# Tuning an antibody Fv against an IstB-like protein

The target is an IstB-like ATP-binding protein domain-containing protein from Anaerotruncus, possibly a single domain of it: MKGQLTFIQGKSGSGKTRLIASSYKKSDTLFLTSESVIDYLLGRKSCERLNAKNVVIEDIDFLKGRTATQKMLCGFIDKLLLDSHNVIISGINLSRRVPILFSMCESRAVCVLNLPRN

The starting Fv (heavy chain H:, light chain L:, target residues unprefixed, all numbered sequentially): VH: EVQLVESGGDLVKPGGSLKLSCAASGFTFSSHYMSWVRQTPDKRLEWVATINDKGSRTYYPDTVKGRFTISRDNAKNTLYLQMSSLKSEDTAMYYCTRMALLFLGDDKDKDYWGQGTSVTVSS VL: NIMMTQSPSSLAVSAGEKVTMNCKSSQSLLNEYLKEDLLAWYQQKPGQSPKLLIYWASTRYSGVPDRFTGSGSGTDFTLTISSVQTEDLAVYYCHQYNDFDNPTFGGGTKLEIK

Backbone model:
């Protein structure tokens, strides 16, 4: 069974991190920093046999203007979903900040959450 | 217009040190990985160092690891290469580059090279 | 470490002729996520810095004339110039960036125009 892709959008201070922390247990969730994501994309780390139900990538803004990297991340997300990992991507405005990632992966998203201000 | 202007190349003796600078303009410097690539007298191109946009990660080939340090000052839009324990095989033209290895396919994330600064290591 | 081998080391042709030069990598350059070969071709004219011609093995960089064609996949790559112009006098380098921790260049092919 394929994993599910969720996008969470909201400005700084909108509660994205709190929502993720309350929705996904630390014990079965891999939290990737921007530098760790790059390590997987460049083959420094393998996502084969990951022992995690969920993979969270917060603050995807680091990919703004990085078209090829956004395409690579979509391929990485596809691999994670096929291996039955849920993938959670958070950022401020994904269609504006990471348009290639958003457009290529949007059809795979089960949920797009827009968090209100305050 | 994107410009990368290297400076600091000189004649130095083996074992010496030298610091290269690269002044960047025409783009948001703090959003891009930057690299140094050198061209030896036999016209071979060799990658020397890469630094990420924040300056938190650096990468070097074994040939220079431990002797060279890439750094950046995002407030001054300047890239640096500190070279120490210089050897004759470090003699080269040193290019400051914005190689768009992760950005190809977007015109504004294109590959740019400076004019180079010459380093000669000779006794 | 991915070794890049270019052949021939030099060649000379007349303007209008077709030129083919080769690049071989010691490992596959196919990126599993992007599904592209991370192989570039650079042109360096006398007295100039290198300039990007081709990326992803076969995609022409903006402004590159369509007489320049990149082809190949995996470990074997080719740059073809269909009708050489006098301004094409340069050294041509292949470059792999699939290993971000150690991107490497080929030794170059020098193209001379008779």
């Amino acid at each position: 069974m394929k994993g599910q892709l969720t996008f969470i959008q909201g400005k700084s201070g909108s509660g994205k991190t709190r929502l993720i922390a309350s929705s996904y247990k630390k014990s079965d969730t891999l939290f990737l920093t921007s530098e760790s994501v790059i390590d997987y994309l460049l083959g420094r780390k393998s996502c084969e046999r990951l022992n995690a139900k969920n993979v969270v990538i917060e603050d995807i803004d680091f990919l703004k203007g990085r078209t090829a990297t956004q395409k690579m991340l979509c391929g990485f997300i596809d691999k994670l979903l096929l291996d039955s990992h849920n993938v959670i991507i958070s950022g401020i405005n994904l269609s504006r900040r990471v348009p290639i990632l958003f457009s290529m992966c949007e059809s795979r998203a089960v949920c797009v959450l827009n968090l209100p201000r305050n | 217009e994107v410009q990368l202007v290297e400076s600091g190349g000189d004649l130095v003796k083996p074992g010496g040190s030298l610091k290269l600078s690269c002044a960047a303009s025409g783009f948001t410097f703090s959003s891009h990985y930057m690299s140094w690539v050198r061209q030896t007298p036999d016209k071979r191109l060799e990658w020397v160092a890469t630094i990420n946009d924040k300056g938190s990660r650096t990468y070097y080939p074994d040939t220079v690891k431990g002797r060279f340090t890439i750094s950046r000052d995002n407030a001054k839009n300047t890239l640096y290469l500190q070279m120490s324990s210089l050897k004759s095989e470090d003699t080269a033209m040193y290019y400051c580059t914005r190689m768009a290895l992760l950005f190809l396919g977007d015109d504004k994330d294109k590959d740019y090279w400076g004019q180079g600064t010459s380093v000669t290591v000779s006794s | 470490n991915i070794m890049m081998t270019q052949s021939p080391s030099s060649l000379a042709v007349s303007a209008g002729e077709k030129v083919t030069m080769n690049c071989k990598s010691s490992q596959s350059l196919l990126n599993e996520y992007l599904k592209e070969d991370l192989l570039a071709w650079y042109q360096q004219k006398p007295g100039q810095s290198p300039k990007l011609l081709i990326y992803w093995a076969s995609t022409r960089y903006s402004g590159v004339p369509d007489r320049f064609t990149g082809s190949g996949s995996g470990t074997d790559f080719t740059l073809t110039i269909s009708s050489v112009q006098t301004e094409d006098l340069a050294v041509y380098y292949c470059h792999q960036y699939n290993d971000f921790d150690n991107p490497t260049f080929g030794g170059g092919t020098k193209l001379e125009i008779k």

Every structure and binding effect here is computed rather than measured.

Design 1. Pairing H:F103W with L:Y33M gives a far poorer predicted binder than the starting Fv, our first incumbent. Originally, H:F103 in CDR-H3 only grazes A68, while the ring of L:Y33 in CDR-L1 rests against the target's L41, M72, G75, F76 and K79. Flexible methionine may cover that largely hydrophobic patch less well, but the variant cannot be placed reliably, so neither mutation can be singled out.

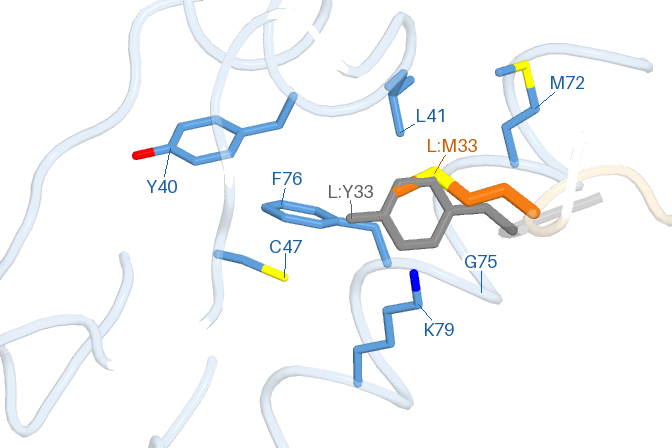
L:Y33M near L41, M72 and F76, with the old side chain gray, the new one orange and target residues blue. Here and below, any dashes link polar atoms that lie close in one sampled model; the text counts only contacts that most of the models share.

Design 2. With H:Y33D and L:Y33R, predicted affinity falls sharply. The heavy-chain aspartate trades a glancing contact with I38 for a salt bridge to R66. The light-chain arginine hydrogen-bonds to the backbone of Y40 and L41 and still touches L41 and M72, but gives up G75, F76 and K79. Nearby, L:E32 loses its salt bridge to K79. The new polar contacts probably cannot repay the lost aromatic packing.

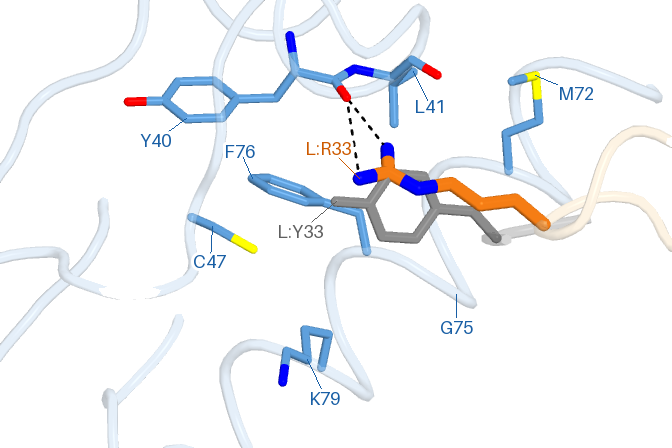
L:Y33R with Y40, L41, M72, F76 and K79.

Design 3. H:S56W plus L:Y33F scores below the incumbent. Phenylalanine keeps the tyrosine's partners and adds C47. In CDR-H2, however, tryptophan barely reaches E35, to which the serine donated a hydrogen bond, and neighboring H:R57 loses its salt bridge to the same glutamate. The weakened grip on E35 is the likelier cause, though the mutations are not tested apart.

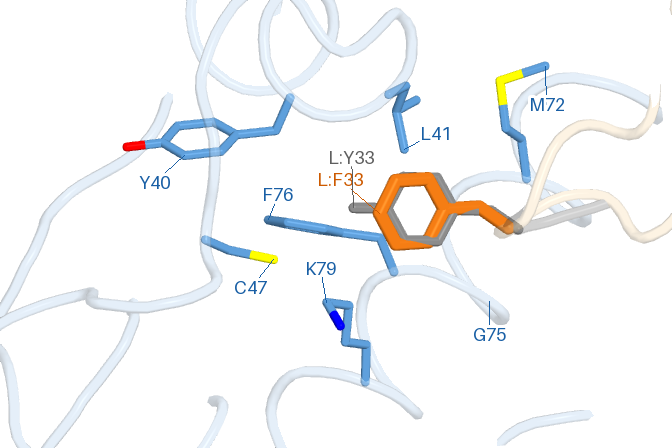
L:Y33F among L41, C47, M72, F76 and K79.

Design 4. L:N31K alone leaves predicted binding greatly reduced. This CDR-L1 asparagine only brushes L41 and M72, yet with lysine the model finds no convincing way to seat the Fv. A light contact evidently need not mean a tolerant position, perhaps because asparagine also shapes the loop.

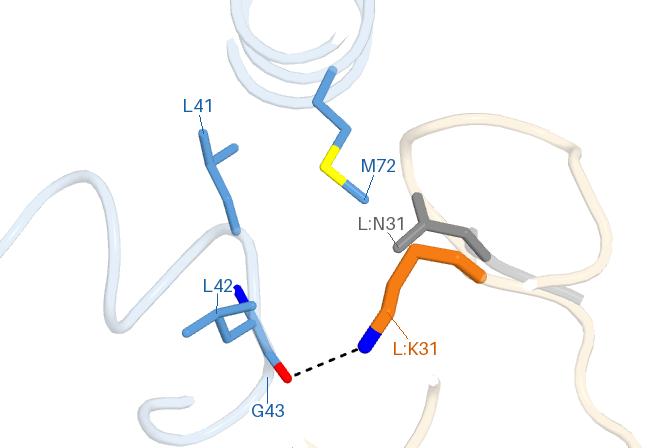
L:N31K beside L41, L42, G43 and M72.

Design 5. With L:N98R, predicted affinity rises, and this becomes the incumbent. The CDR-L3 asparagine has no lasting contact with the target, whereas the longer arginine reaches the L42 backbone, where a helix ends and carbonyls tend to be free for hydrogen bonding. L:E32 lets go of K79, but H:F103 settles against T69 and H:L104 forms a backbone hydrogen bond with A68, so the benefit may be spread across the interface.

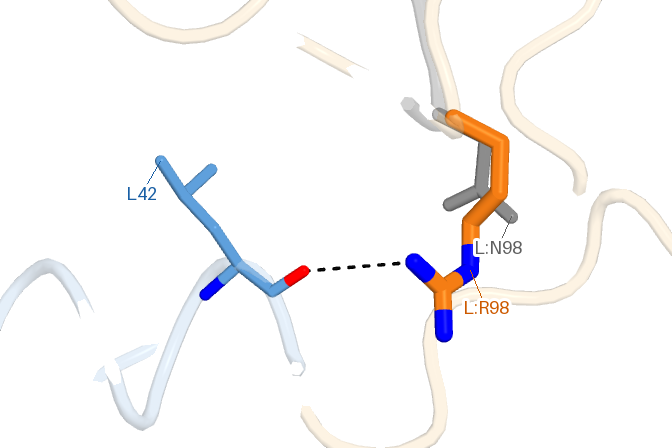
L:N98R next to L42.

Design 6. Predicted binding is reduced when H:G105K and L:D101T go in together. The CDR-H3 lysine, like the glycine before it, only skims the target, here along K64, G65 and R66, an unwelcoming stretch for another positive charge. In CDR-L3, threonine touches R44 but cannot form the aspartate's salt bridge. Either change could be responsible.

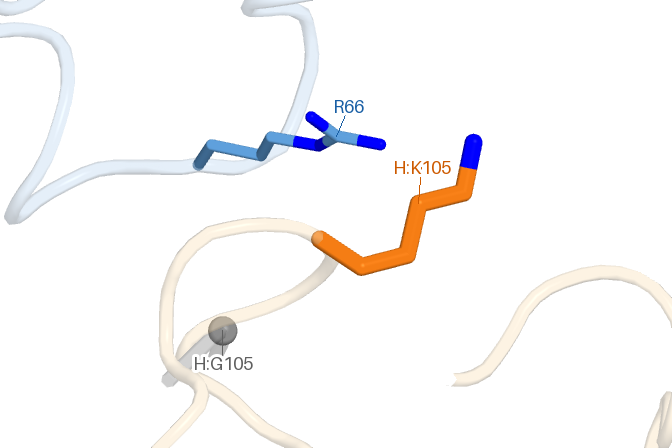
H:G105K near R66, with the old binder superposed on the new pose.

Design 7. Combining L:L38F and L:F100Y yields a better predicted binder, and both mutations are carried forward. In CDR-L1, phenylalanine reaches M72, where leucine had no stable contact. In CDR-L3, tyrosine keeps the packing against L42, extends it to I38 and hydrogen-bonds to D39. Larger hydrophobic surfaces and a well-placed hydroxyl plausibly outweigh the loss of the salt bridge between H:R57 and E35.

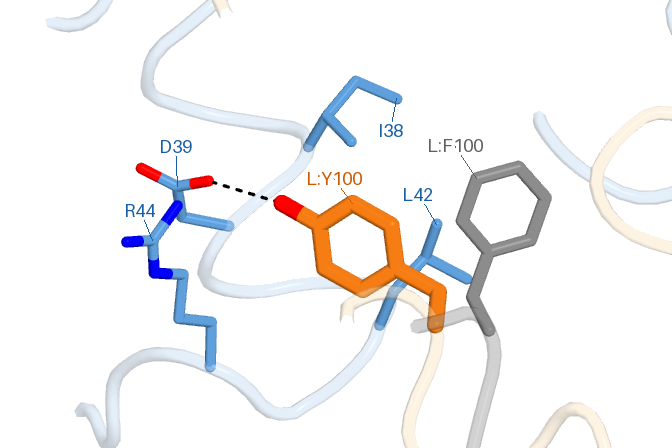
L:F100Y with I38, D39, L42 and R44.

Design 8. H:R57I with H:F103Y scores far below the incumbent. Isoleucine still leans on E35 but has neither the arginine's hydrogen bond to that backbone nor its salt bridge to D39. The tyrosine keeps R66 and makes a backbone hydrogen bond to T69, but leaves I38. H:S31 also releases R66. Removing a positive charge from an acidic patch is the natural suspect, although both mutations may contribute.

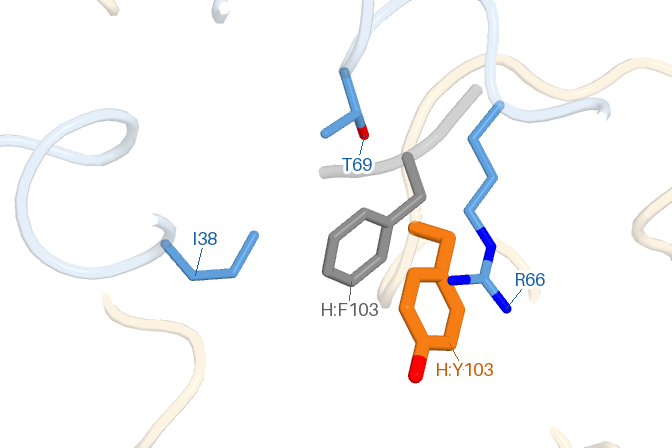
H:F103Y near I38, R66 and T69.

Design 9. Predicted binding is improved by L:D99Y, which joins the incumbent. The CDR-L3 aspartate makes no consistent contact, while tyrosine lies against G43 and R44. A flat ring suits both the exposed backbone of a glycine and the long side chain of an arginine. H:R57 also regains its salt bridge to E35 and L:Y33 picks up C47, though H:Y59 slips off R44.

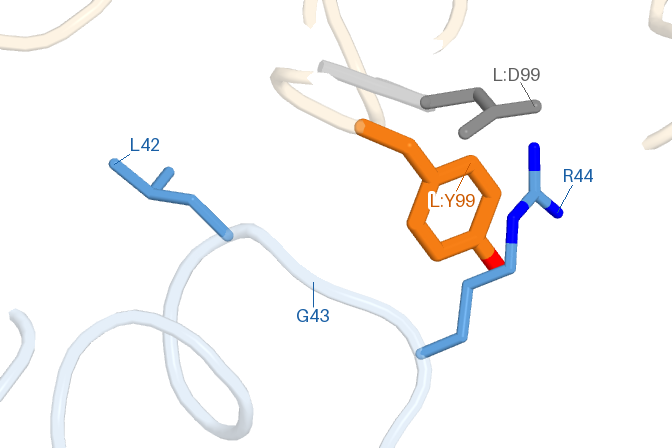
L:D99Y alongside L42, G43 and R44.

Design 10. H:F103N leaves predicted binding essentially unchanged, and the incumbent stays. The ring's packing against R66 and T69 dwindles to a faint touch on R66, but H:L104 moves onto I38 and R66. That neighbor may be compensating, which would make the ring dispensable.

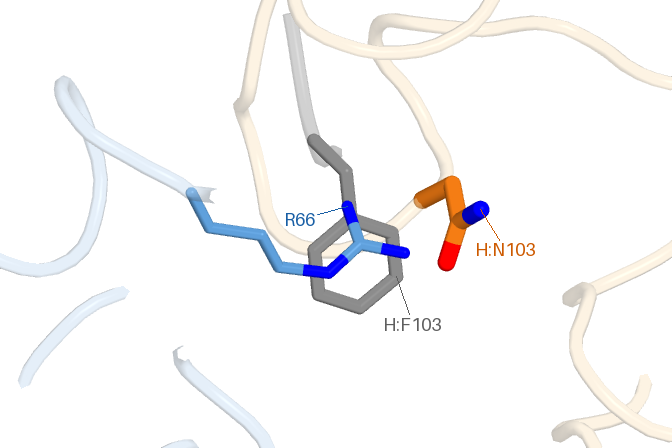
H:F103N near R66, with the old binder overlaid on the new pose.

Design 11. After L:L34R, predicted affinity falls steeply. This CDR-L1 leucine nestles against K71 and M72, while arginine keeps only M72. Across the interface, H:R57 loses D39 and the E35 backbone, and H:S31 loses R66, despite new CDR-H3 contacts. A poorer fit, possibly aggravated by repulsion from K71, seems to shift the whole Fv.

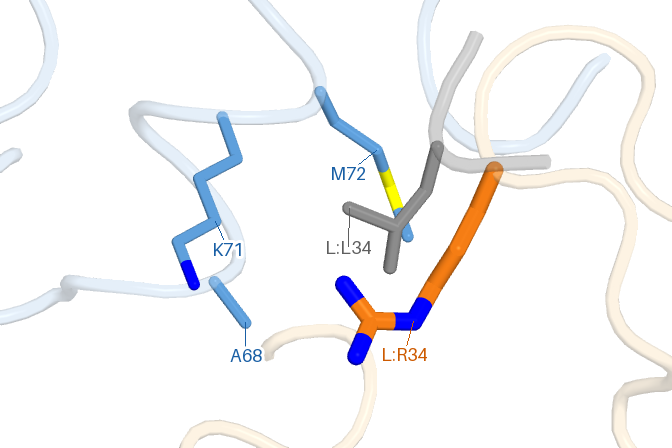
L:L34R facing A68, K71 and M72.

Design 12. H:N52K and H:D109R together make a poorer predicted binder. The CDR-H2 lysine turns a marginal contact with E35 into a salt bridge, but H:S56 and H:R57 lose their hydrogen bonds to that residue. In CDR-H3, the aspartate's salt bridge to R66 disappears, and the arginine finds no steady partner. The new charge pair apparently does not make up for those losses.

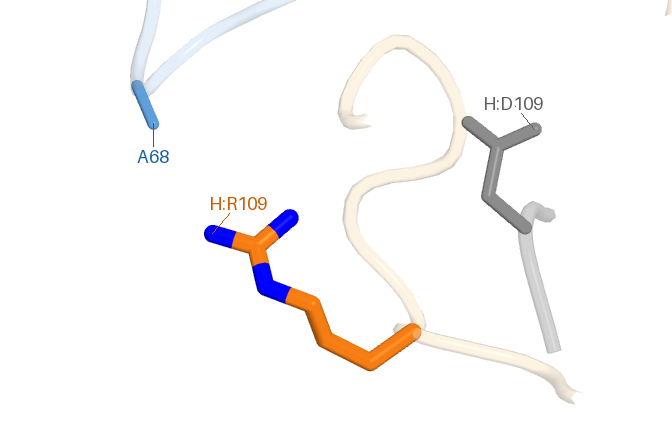
H:D109R with A68, the old binder superposed on the new pose.

Design 13. Reverting design 7 with L:F38L and L:Y100F leaves predicted binding much reduced. Leucine gives up the ring's contacts with L42 and M72. In the incumbent, L:Y100 spans I38, D39, L42 and G43, hydrogen-bonding to D39 and, backbone to backbone, to L42. Phenylalanine retains only the packing on L42.

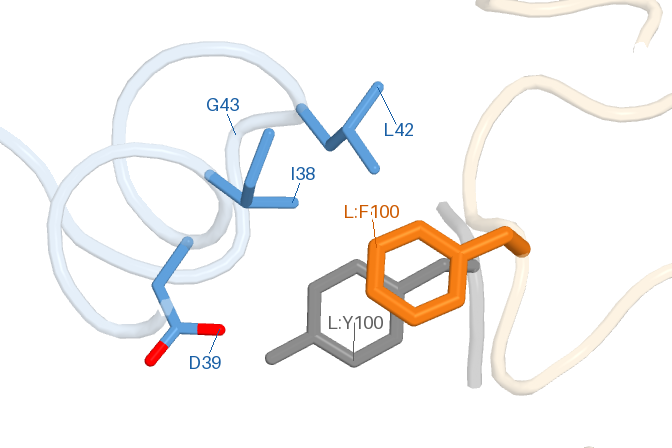
L:Y100F with I38, D39, L42 and G43.

Design 14. The L:L34I variant scores below the incumbent. Isoleucine keeps K71 and M72 and even adds A68, so the local contacts do not explain the drop. Elsewhere, H:R57 loses its salt bridge to E35 and L:Y33 leaves C47. Together with design 11, this suggests that leucine's particular shape helps seat the Fv.

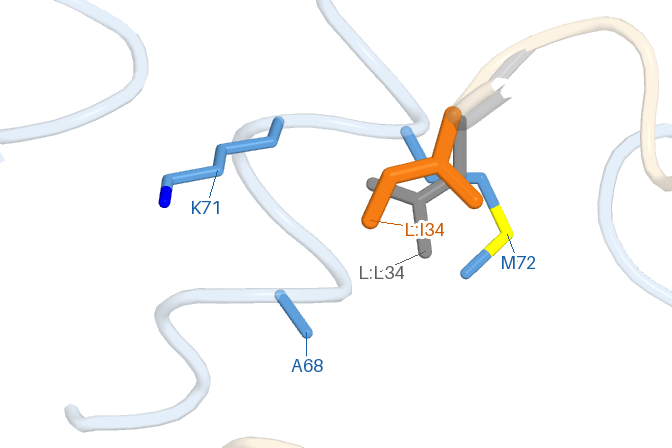
L:L34I against A68, K71 and M72.

Design 15. With L:Y100F on its own, predicted affinity falls a long way. Removing the hydroxyl abolishes the hydrogen bond to D39, and the ring again holds only L42. The backbone bond to L42 goes too, and L:Y99 comes off R44. The hydroxyl appears to anchor CDR-L3, and its loss could alone account for design 13, leaving the worth of L:F38 unresolved.

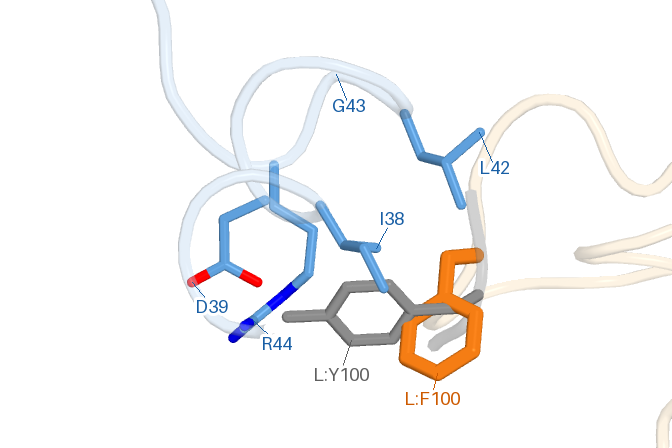
L:Y100F amid I38, D39, L42, G43 and R44.

Design 16. H:R57K produces a much poorer predicted binder. Lysine keeps the salt bridge to D39, the packing on E35 and the bond to its backbone, but not the salt bridge to E35. L:Y100 also loses G43 and its backbone bond to L42. As design 8 suggests too, this site seems to need arginine, whose broad guanidinium can span both carboxylates.

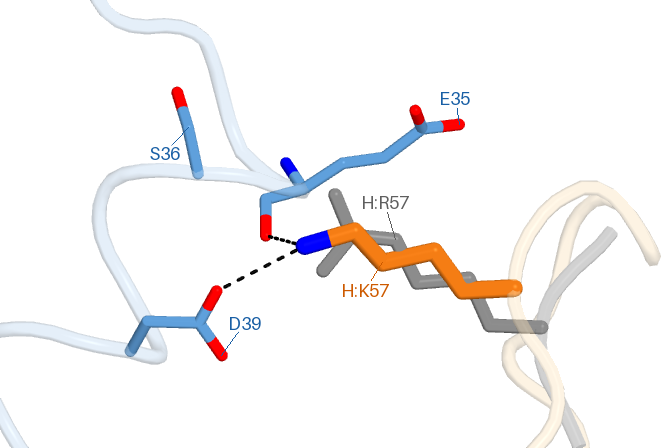
H:R57K beside E35, S36 and D39.

Design 17. L:N31S scores far below the incumbent. By now the asparagine hydrogen-bonds to the L41 backbone and rests on M72, and with serine no trustworthy binding pose emerges. Since both a longer and a shorter replacement fare badly, the amide's reach and geometry probably matter.

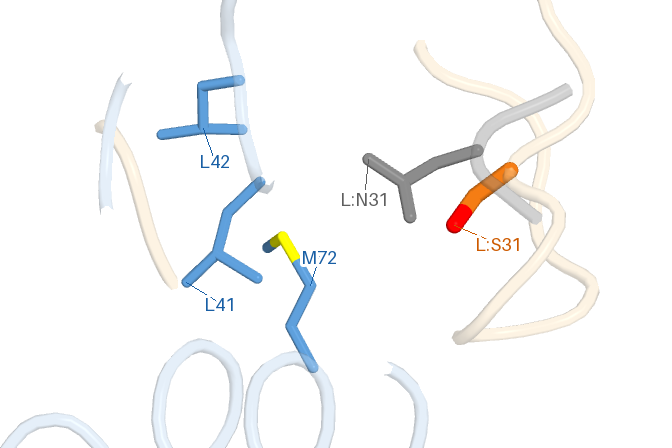
L:N31S near L41, L42 and M72, with the variant overlaid on the earlier design's pose.

The best overall is design 9, which carries L:L38F, L:N98R, L:D99Y and L:F100Y with the heavy chain untouched. It is a far better predicted binder than the starting Fv, and its interface is modelled with confidence.

Its sequence: VH: EVQLVESGGDLVKPGGSLKLSCAASGFTFSSHYMSWVRQTPDKRLEWVATINDKGSRTYYPDTVKGRFTISRDNAKNTLYLQMSSLKSEDTAMYYCTRMALLFLGDDKDKDYWGQGTSVTVSS VL: NIMMTQSPSSLAVSAGEKVTMNCKSSQSLLNEYLKEDFLAWYQQKPGQSPKLLIYWASTRYSGVPDRFTGSGSGTDFTLTISSVQTEDLAVYYCHQYRYYDNPTFGGGTKLEIK

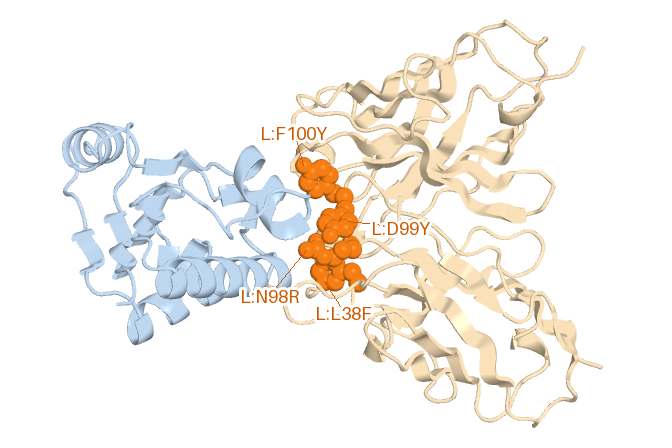
The final complex, with the target pale blue, the binder pale orange and side chains that differ from the start as orange spheres.

For this target, the predictions favor aromatic and aliphatic cover over the patch around L41, L42 and M72. That means a ring at L:33 and leucine at L:34, with phenylalanine at L:38 a reasonable but unproven addition. They favor tyrosine at L:99 against G43 and R44, and especially at L:100, where the hydroxyl meets D39. L:R98 helps when introduced, although its bond to L42 does not persist in the final model.

Around that patch, the predictions favor precisely fitted polar groups: asparagine at L:31 for the L41 backbone, and arginine at H:57 for E35 and D39. H:S56 on E35, L:D101 on R44 and H:D109 on R66 look worth keeping, though each is changed only alongside another mutation. H:103 tolerates asparagine. The models argue against positive charges at L:31, L:33 and L:34, and against assuming that a conservative swap is safe: leucine to isoleucine, tyrosine to phenylalanine and arginine to lysine each lower predicted binding, at L:34, L:100 and H:57 respectively.